The target is a DUF1844 domain-containing protein from a Planctomycetaceae bacterium, possibly a single domain of it.

Target sequence: MTDETQPTSSEGADEAEARRRDLENLPPPRFETLIQILSTQAVVALGMVPGPNGEVTREMPLARHFIDLLAILEEKTKGNRTPEENRNIDTALHELRIAFTHTSNQLKK

Starting nanobody, numbered sequentially along the chain: QVQLQESGGGLVQAGGSLRLSCAASGSLSDIIFMTWYRQAPGKQREWVATMAGSGMTYYASSVEGRFTLSRDNAKNTVYLQMNSLKPEDTAVYYCNLLDGVRQYWGQGTQVTVSS

Backbone model:
Amino acid sequence: MTDETQPTSSEGADEAEARRRDLENLPPPRFETLIQILSTQAVVALGMVPGPNGEVTREMPLARHFIDLLAILEEKTKGNRTPEENRNIDTALHELRIAFTHTSNQLKK
Amino acid sequence: QVQLQESGGGLVQAGGSLRLSCAASGSLSDIIFMTWYRQAPGKQREWVATMAGSGMTYYASSVEGRFTLSRDNAKNTVYLQMNSLKPEDTAVYYCNLLDGVRQYWGQGTQVTVSS
């Protein structure tokens, strides 16, 4: 009665395998991982990287939101970071702010 | 007036490695994003990986851990090191450069992974 060939969709099996691999390879819980999470959301909202559905969208208020969150992280951790962590967050904020302004200026045209 | 030149494609057996490169020339701002996409026959184009001007990297889940982006210190050349290749990685790989909202595309380089 049970037809185990029912889930022959390679898309479903591929997605499940991909999810399992993601969970087995989680990045270490470090400061740079927080930066990467917030930066990823910002670059997706800026339209620089596709979102989870694979489509490129641009939502400038959302990009500002994640940049502001990263700025809060930077402020709240001042004096409690390694030199490498300082470089990582300063570099991320610098690039995201310039990218936001550059993109905003191009959109006004 | 931006030109992109991809290279490094070829035929390789499963489990093998290839290194693609994308060199950008022309007038570029300092805030560019260089991205690899790929398209297999009969399929939609798929995002692979992106390097921001800062050097931050972003990967599709299907390639993370196997593919690594790097950059030449002379800037504007991005490399995609592809390890542990699978037949599913067979595609034309395209370099894309995004400068704000303006996109530039290369002509593509074929990667074929035989089983």

Every structure here is predicted, and every verdict on binding is computed from those structures rather than measured.

The first variant changes the binder's Met56, in CDR2, to His. The starting design has no reliable placement on the target, so Met56 has no known partners. Computed binding goes down. The variant is not reliably placed either, which leaves no contacts to explain the loss, and the start remains the running best.

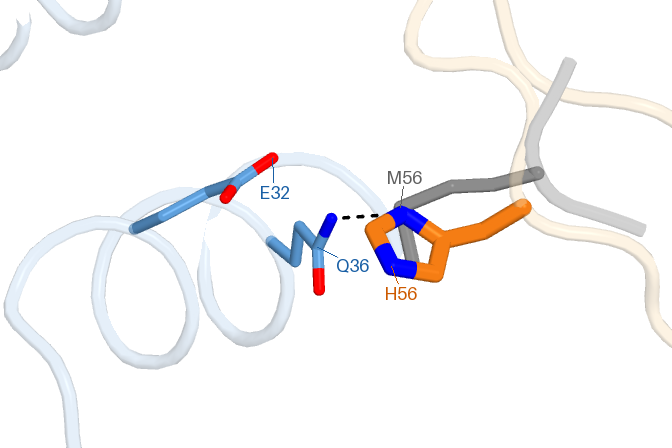
Met56 to His near target Glu32 and Gln36, with the old side chain in gray, the new one in orange and target residues in blue. Here and below, any dashes link polar atoms that lie close in one sampled model; the text counts only contacts that most of the models share.

Two CDR3 mutations come together, Gly100 to His and Val101 to Ala, neither at a position with established contacts. The pair is predicted to be neutral. Adding a ring at one position and trimming its neighbor leaves the binding mode unresolved, and neither mutation is kept.

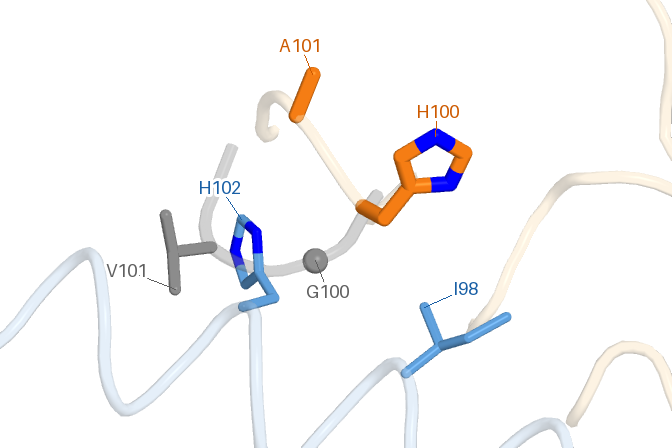
Gly100 to His and Val101 to Ala, with target Ile98 and His102.

Back in CDR2, Met56, still without defined partners, goes to Asn. Predicted affinity is lower, and the model again fails to settle on a pose. Both His and Asn are more polar than Met, a tentative hint that this position prefers a nonpolar side chain.

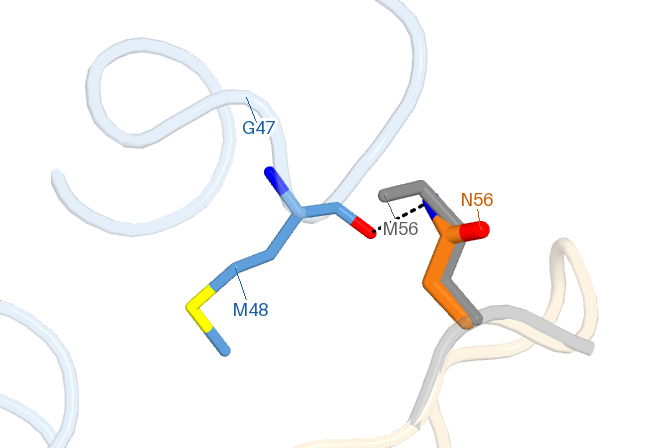
Met56 to Asn, with target Gly47 and Met48.

Met56 to Asn is now combined with Ile31 to Met in CDR1, where contacts are equally unknown. This variant underperforms the start in silico. No dependable pose emerges, so all we learn of Met31 is that it does not rescue Asn56.

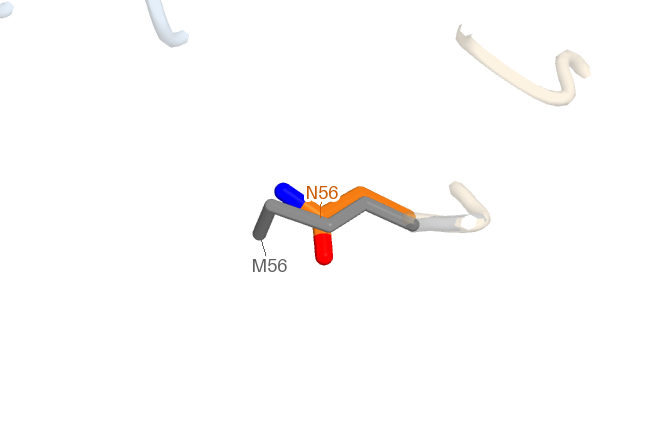
Met56 to Asn in the variant that also carries Ile31 to Met.

The next variant takes the same unplaced Met56 to Phe. The predicted effect is positive, and this becomes the running best. The nanobody now has a defined pose, with Phe56 lying against target Glu32, Ile35, Gln36 and Ser39 along one helix. A broad, nonpolar ring can cover Ile35 and the carbon portions of its polar neighbors, which probably anchors the loop better than flexible Met or polar His and Asn.

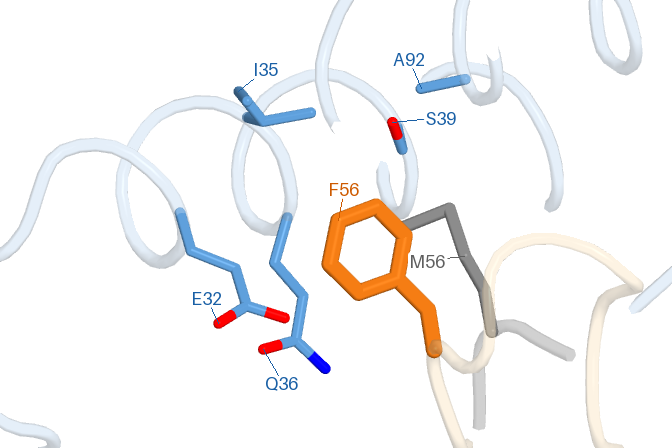
Met56 to Phe, with target Glu32, Ile35, Gln36, Ser39 and Ala92.

On this background, Ile32 to Val is paired with Phe56 to Leu. The binder's Ile32, in CDR1, rests against target Glu95, while Phe56 covers the helical patch just described. Computed binding goes down, and the pose becomes uncertain again. Both side chains are smaller, so lost packing is a plausible cause, though the blame cannot be divided between them.

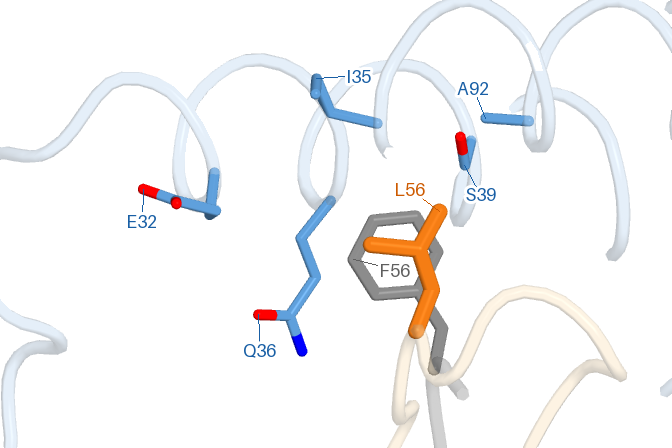
Phe56 to Leu, with target Glu32, Ile35, Gln36, Ser39 and Ala92.

Another pair is Ile32 to Leu and, in CDR2, Tyr58 to Phe. In the running best, Ile32 meets target Glu95, and Tyr58 sits against target Thr40, Val43 and Val49. Predicted affinity is much lower, with no trustworthy pose remaining. One mutation moves a branch point and the other removes a hydroxyl, and this variant alone cannot tell us which matters.

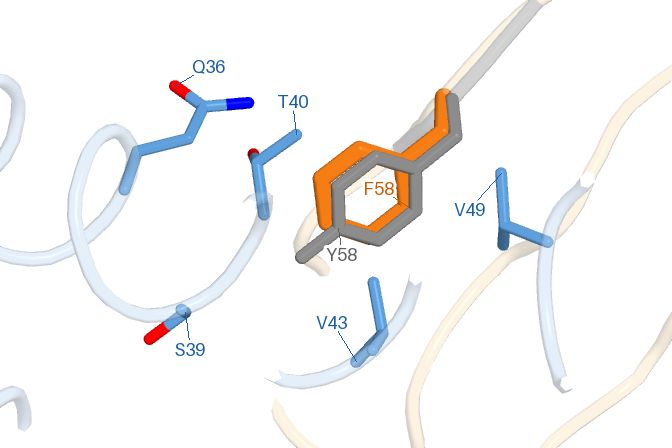
Tyr58 to Phe, with target Gln36, Ser39, Thr40, Val43 and Val49.

Ile32 to Leu is tried again, now with Tyr58 to Trp, starting from the same contacts. The variant outperforms the running best by a wide margin in silico, and both mutations are carried forward. Leu32 reaches target Ile98 as well as Glu95. Trp58 keeps the partners of Tyr, adds target Ser39 and forms a hydrogen bond to Thr40.

This variant and the previous one differ only at position 58, so Trp is clearly favored there over Phe. The likely reason is that an indole offers both a wide face for the two valines and an NH for the threonine, whereas Phe has no polar group. The contribution of Leu32 by itself remains unknown.

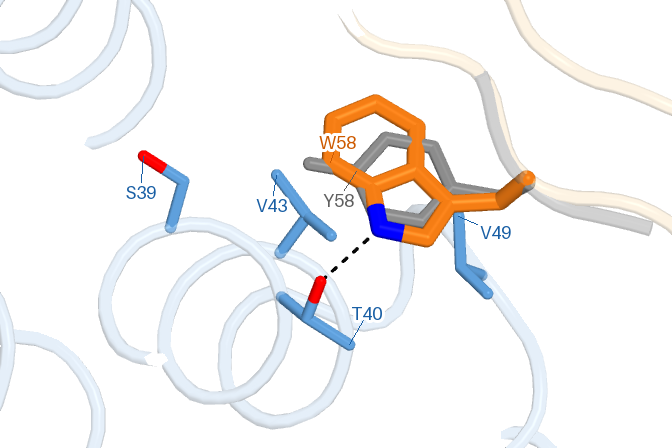
Tyr58 to Trp, with target Ser39, Thr40, Val43 and Val49.

In CDR3, Gly100, whose backbone hydrogen-bonds to target His102, becomes Ser. The mutation is predicted to be beneficial and joins the running best. Yet Ser100 only grazes target Ile98, the bond to His102 is gone, and so is a backbone hydrogen bond from binder Thr57 to target Gln36. The contacts do not explain this gain. Ser may restrain the loop more than Gly does, but that is conjecture.

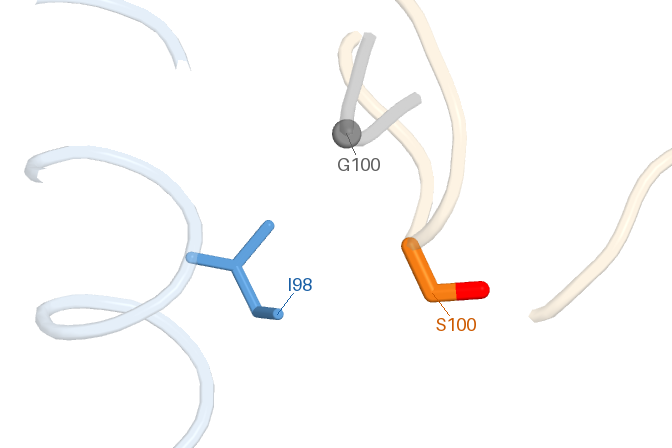
Gly100 to Ser, with target Ile98.

Thr50 to Ser removes a methyl group from a CDR2 residue that leans on target Val49. The predicted effect is negative, so Thr stays. Ser50 makes only glancing contact with target Met48 and Val49, and binder Phe33 loses its packing against target Val43, Glu95 and Ala99. The methyl seems to fill space beside the target's hydrophobic loop and thereby help seat Phe33.

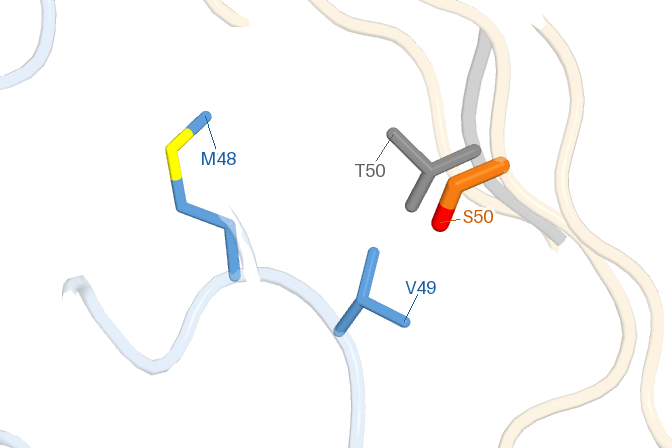
Thr50 to Ser, with target Met48 and Val49.

Arg102 to Gly strips the side chain from a binder CDR3 residue that just brushes target His102. Computed binding is essentially unchanged, and the mutation is not adopted. Gly makes the same marginal contact, suggesting that the long, charged side chain adds little.

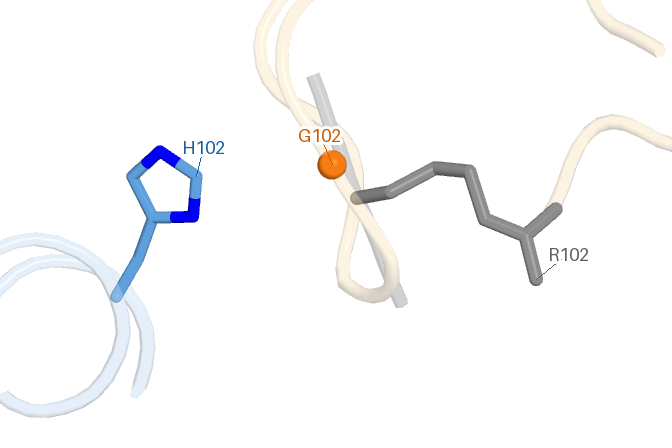
Binder Arg102 to Gly, with target His102.

Phe33 to Ile alters a CDR1 residue that touches target Val43, Met48, Glu95 and Ala99, bridging two helices and a loop. The mutation is predicted to be strongly deleterious. Ile33 retains only Met48. It is still hydrophobic, but apparently too short and differently shaped to span the site as the ring does.

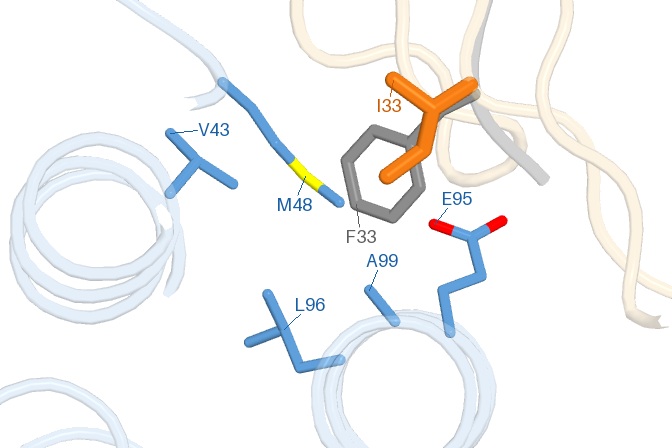
Phe33 to Ile, with target Val43, Met48, Glu95, Leu96 and Ala99.

Phe33 to Leu and Phe56 to Leu together replace that bridging ring and the one lying along target Glu32, Ile35, Gln36 and Ser39. Computed binding goes down sharply. Leu33 holds only Met48, Leu56 holds only Gln36, and binder Leu98 comes away from target Ala99. Both positions shed contacts, consistent with a need for broad aromatic surfaces, although their separate costs are unknown.

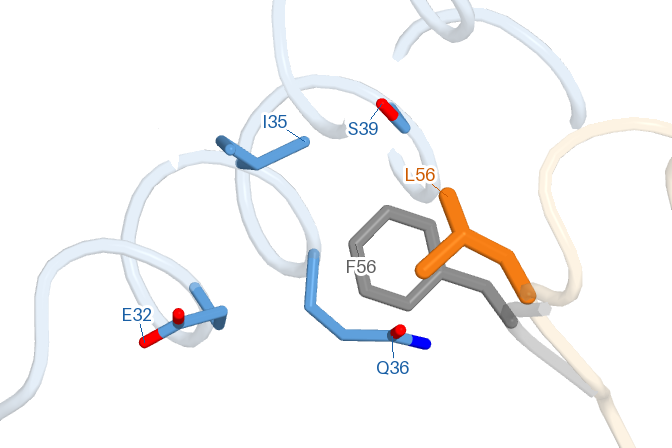
Phe56 to Leu, with target Glu32, Ile35, Gln36 and Ser39.

Leu28 to Ile changes a CDR1 residue with no consistent contact with the target. Predicted affinity stays about level, and Leu is retained. Ile makes no lasting contact either, as one might expect of a conservative swap outside the interface.

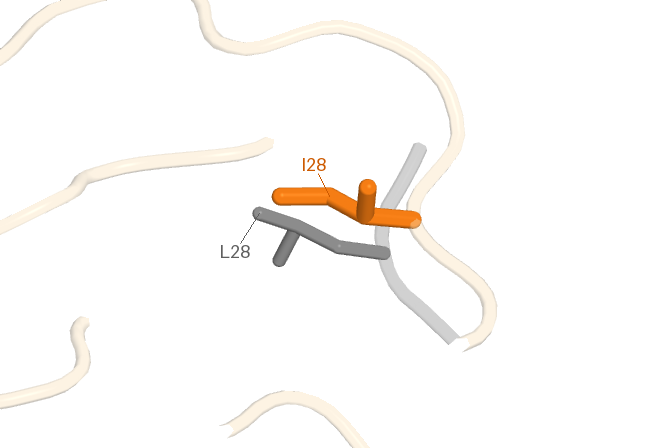
Leu28 to Ile, with no target residue near enough to be drawn.

Trp58 to Ser replaces the indole that hydrogen-bonds to target Thr40 and covers Thr40, Val43 and Val49. The variant underperforms badly in silico and no longer has a reliable pose. Ser can donate a hydrogen bond, but it probably lacks both the reach and the surface that this patch calls for.

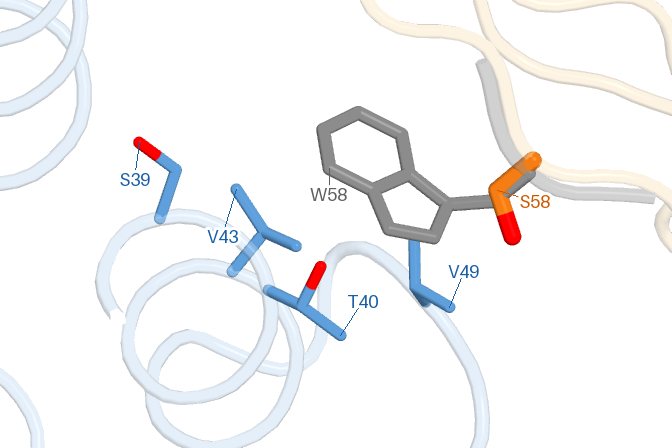
Trp58 to Ser, with target Ser39, Thr40, Val43 and Val49.

Phe33 to Leu is combined with Asp99 to Thr in CDR3. Phe33 spans target Val43, Met48, Glu95 and Ala99, whereas Asp99 has no regular partner. The predicted effect is strongly negative. The nanobody adopts a different pose, with Leu33 against target Val49 and Thr99 still unengaged. Loss of the ring is the likelier cause, given the other variants at position 33, but an effect of Thr99 cannot be excluded.

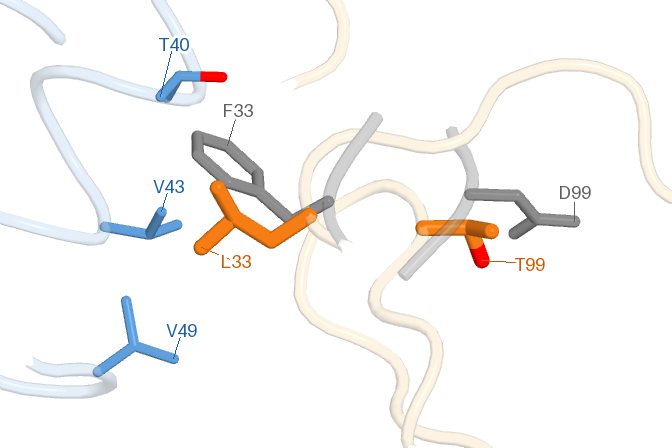
Phe33 to Leu and Asp99 to Thr, with target Thr40, Val43 and Val49.

The best design overall therefore carries Ile32 to Leu, Met56 to Phe, Tyr58 to Trp and Gly100 to Ser. Its predicted affinity is much higher than that of the start, and its modelled interface is moderately confident.

Final sequence: QVQLQESGGGLVQAGGSLRLSCAASGSLSDILFMTWYRQAPGKQREWVATMAGSGFTWYASSVEGRFTLSRDNAKNTVYLQMNSLKPEDTAVYYCNLLDSVRQYWGQGTQVTVSS

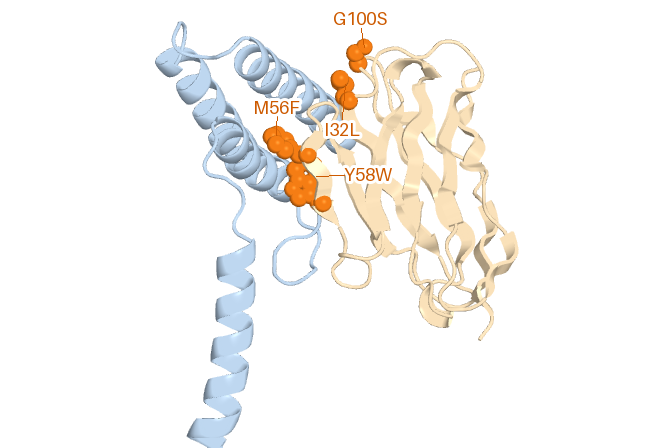
The final complex, with the target in pale blue, the binder in pale orange and the side chains that differ from the start as orange spheres.

Against this target, the predictions favor three aromatic anchors on the binder. Phe33 bridges target Val43, Met48, Glu95 and Ala99, and Phe56 lies along the helix from target Glu32 to Ser39. Trp58 supplies a large ring for target Val43 and Val49 together with a hydrogen bond to Thr40.

Around these anchors, the binder's Thr50 is preferred to Ser beside target Val49, and Ser100 is preferred to Gly for reasons the contacts leave open. The model also places binder Leu32 on target Glu95 and Ile98, framework Trp47 on Val49 and Pro50, and Leu98 on Ala99 and His102, while binder Gly53 and Ser54 hydrogen-bond to target Glu95. None of these supporting residues is tested alone.

Binder positions 28 and 102 tolerate the substitutions tried. What the predictions disfavor is replacing the rings at 33 or 56 with aliphatic side chains, putting His or Asn at 56, removing the methyl at 50, or giving position 58 only a plain ring or only a small polar group.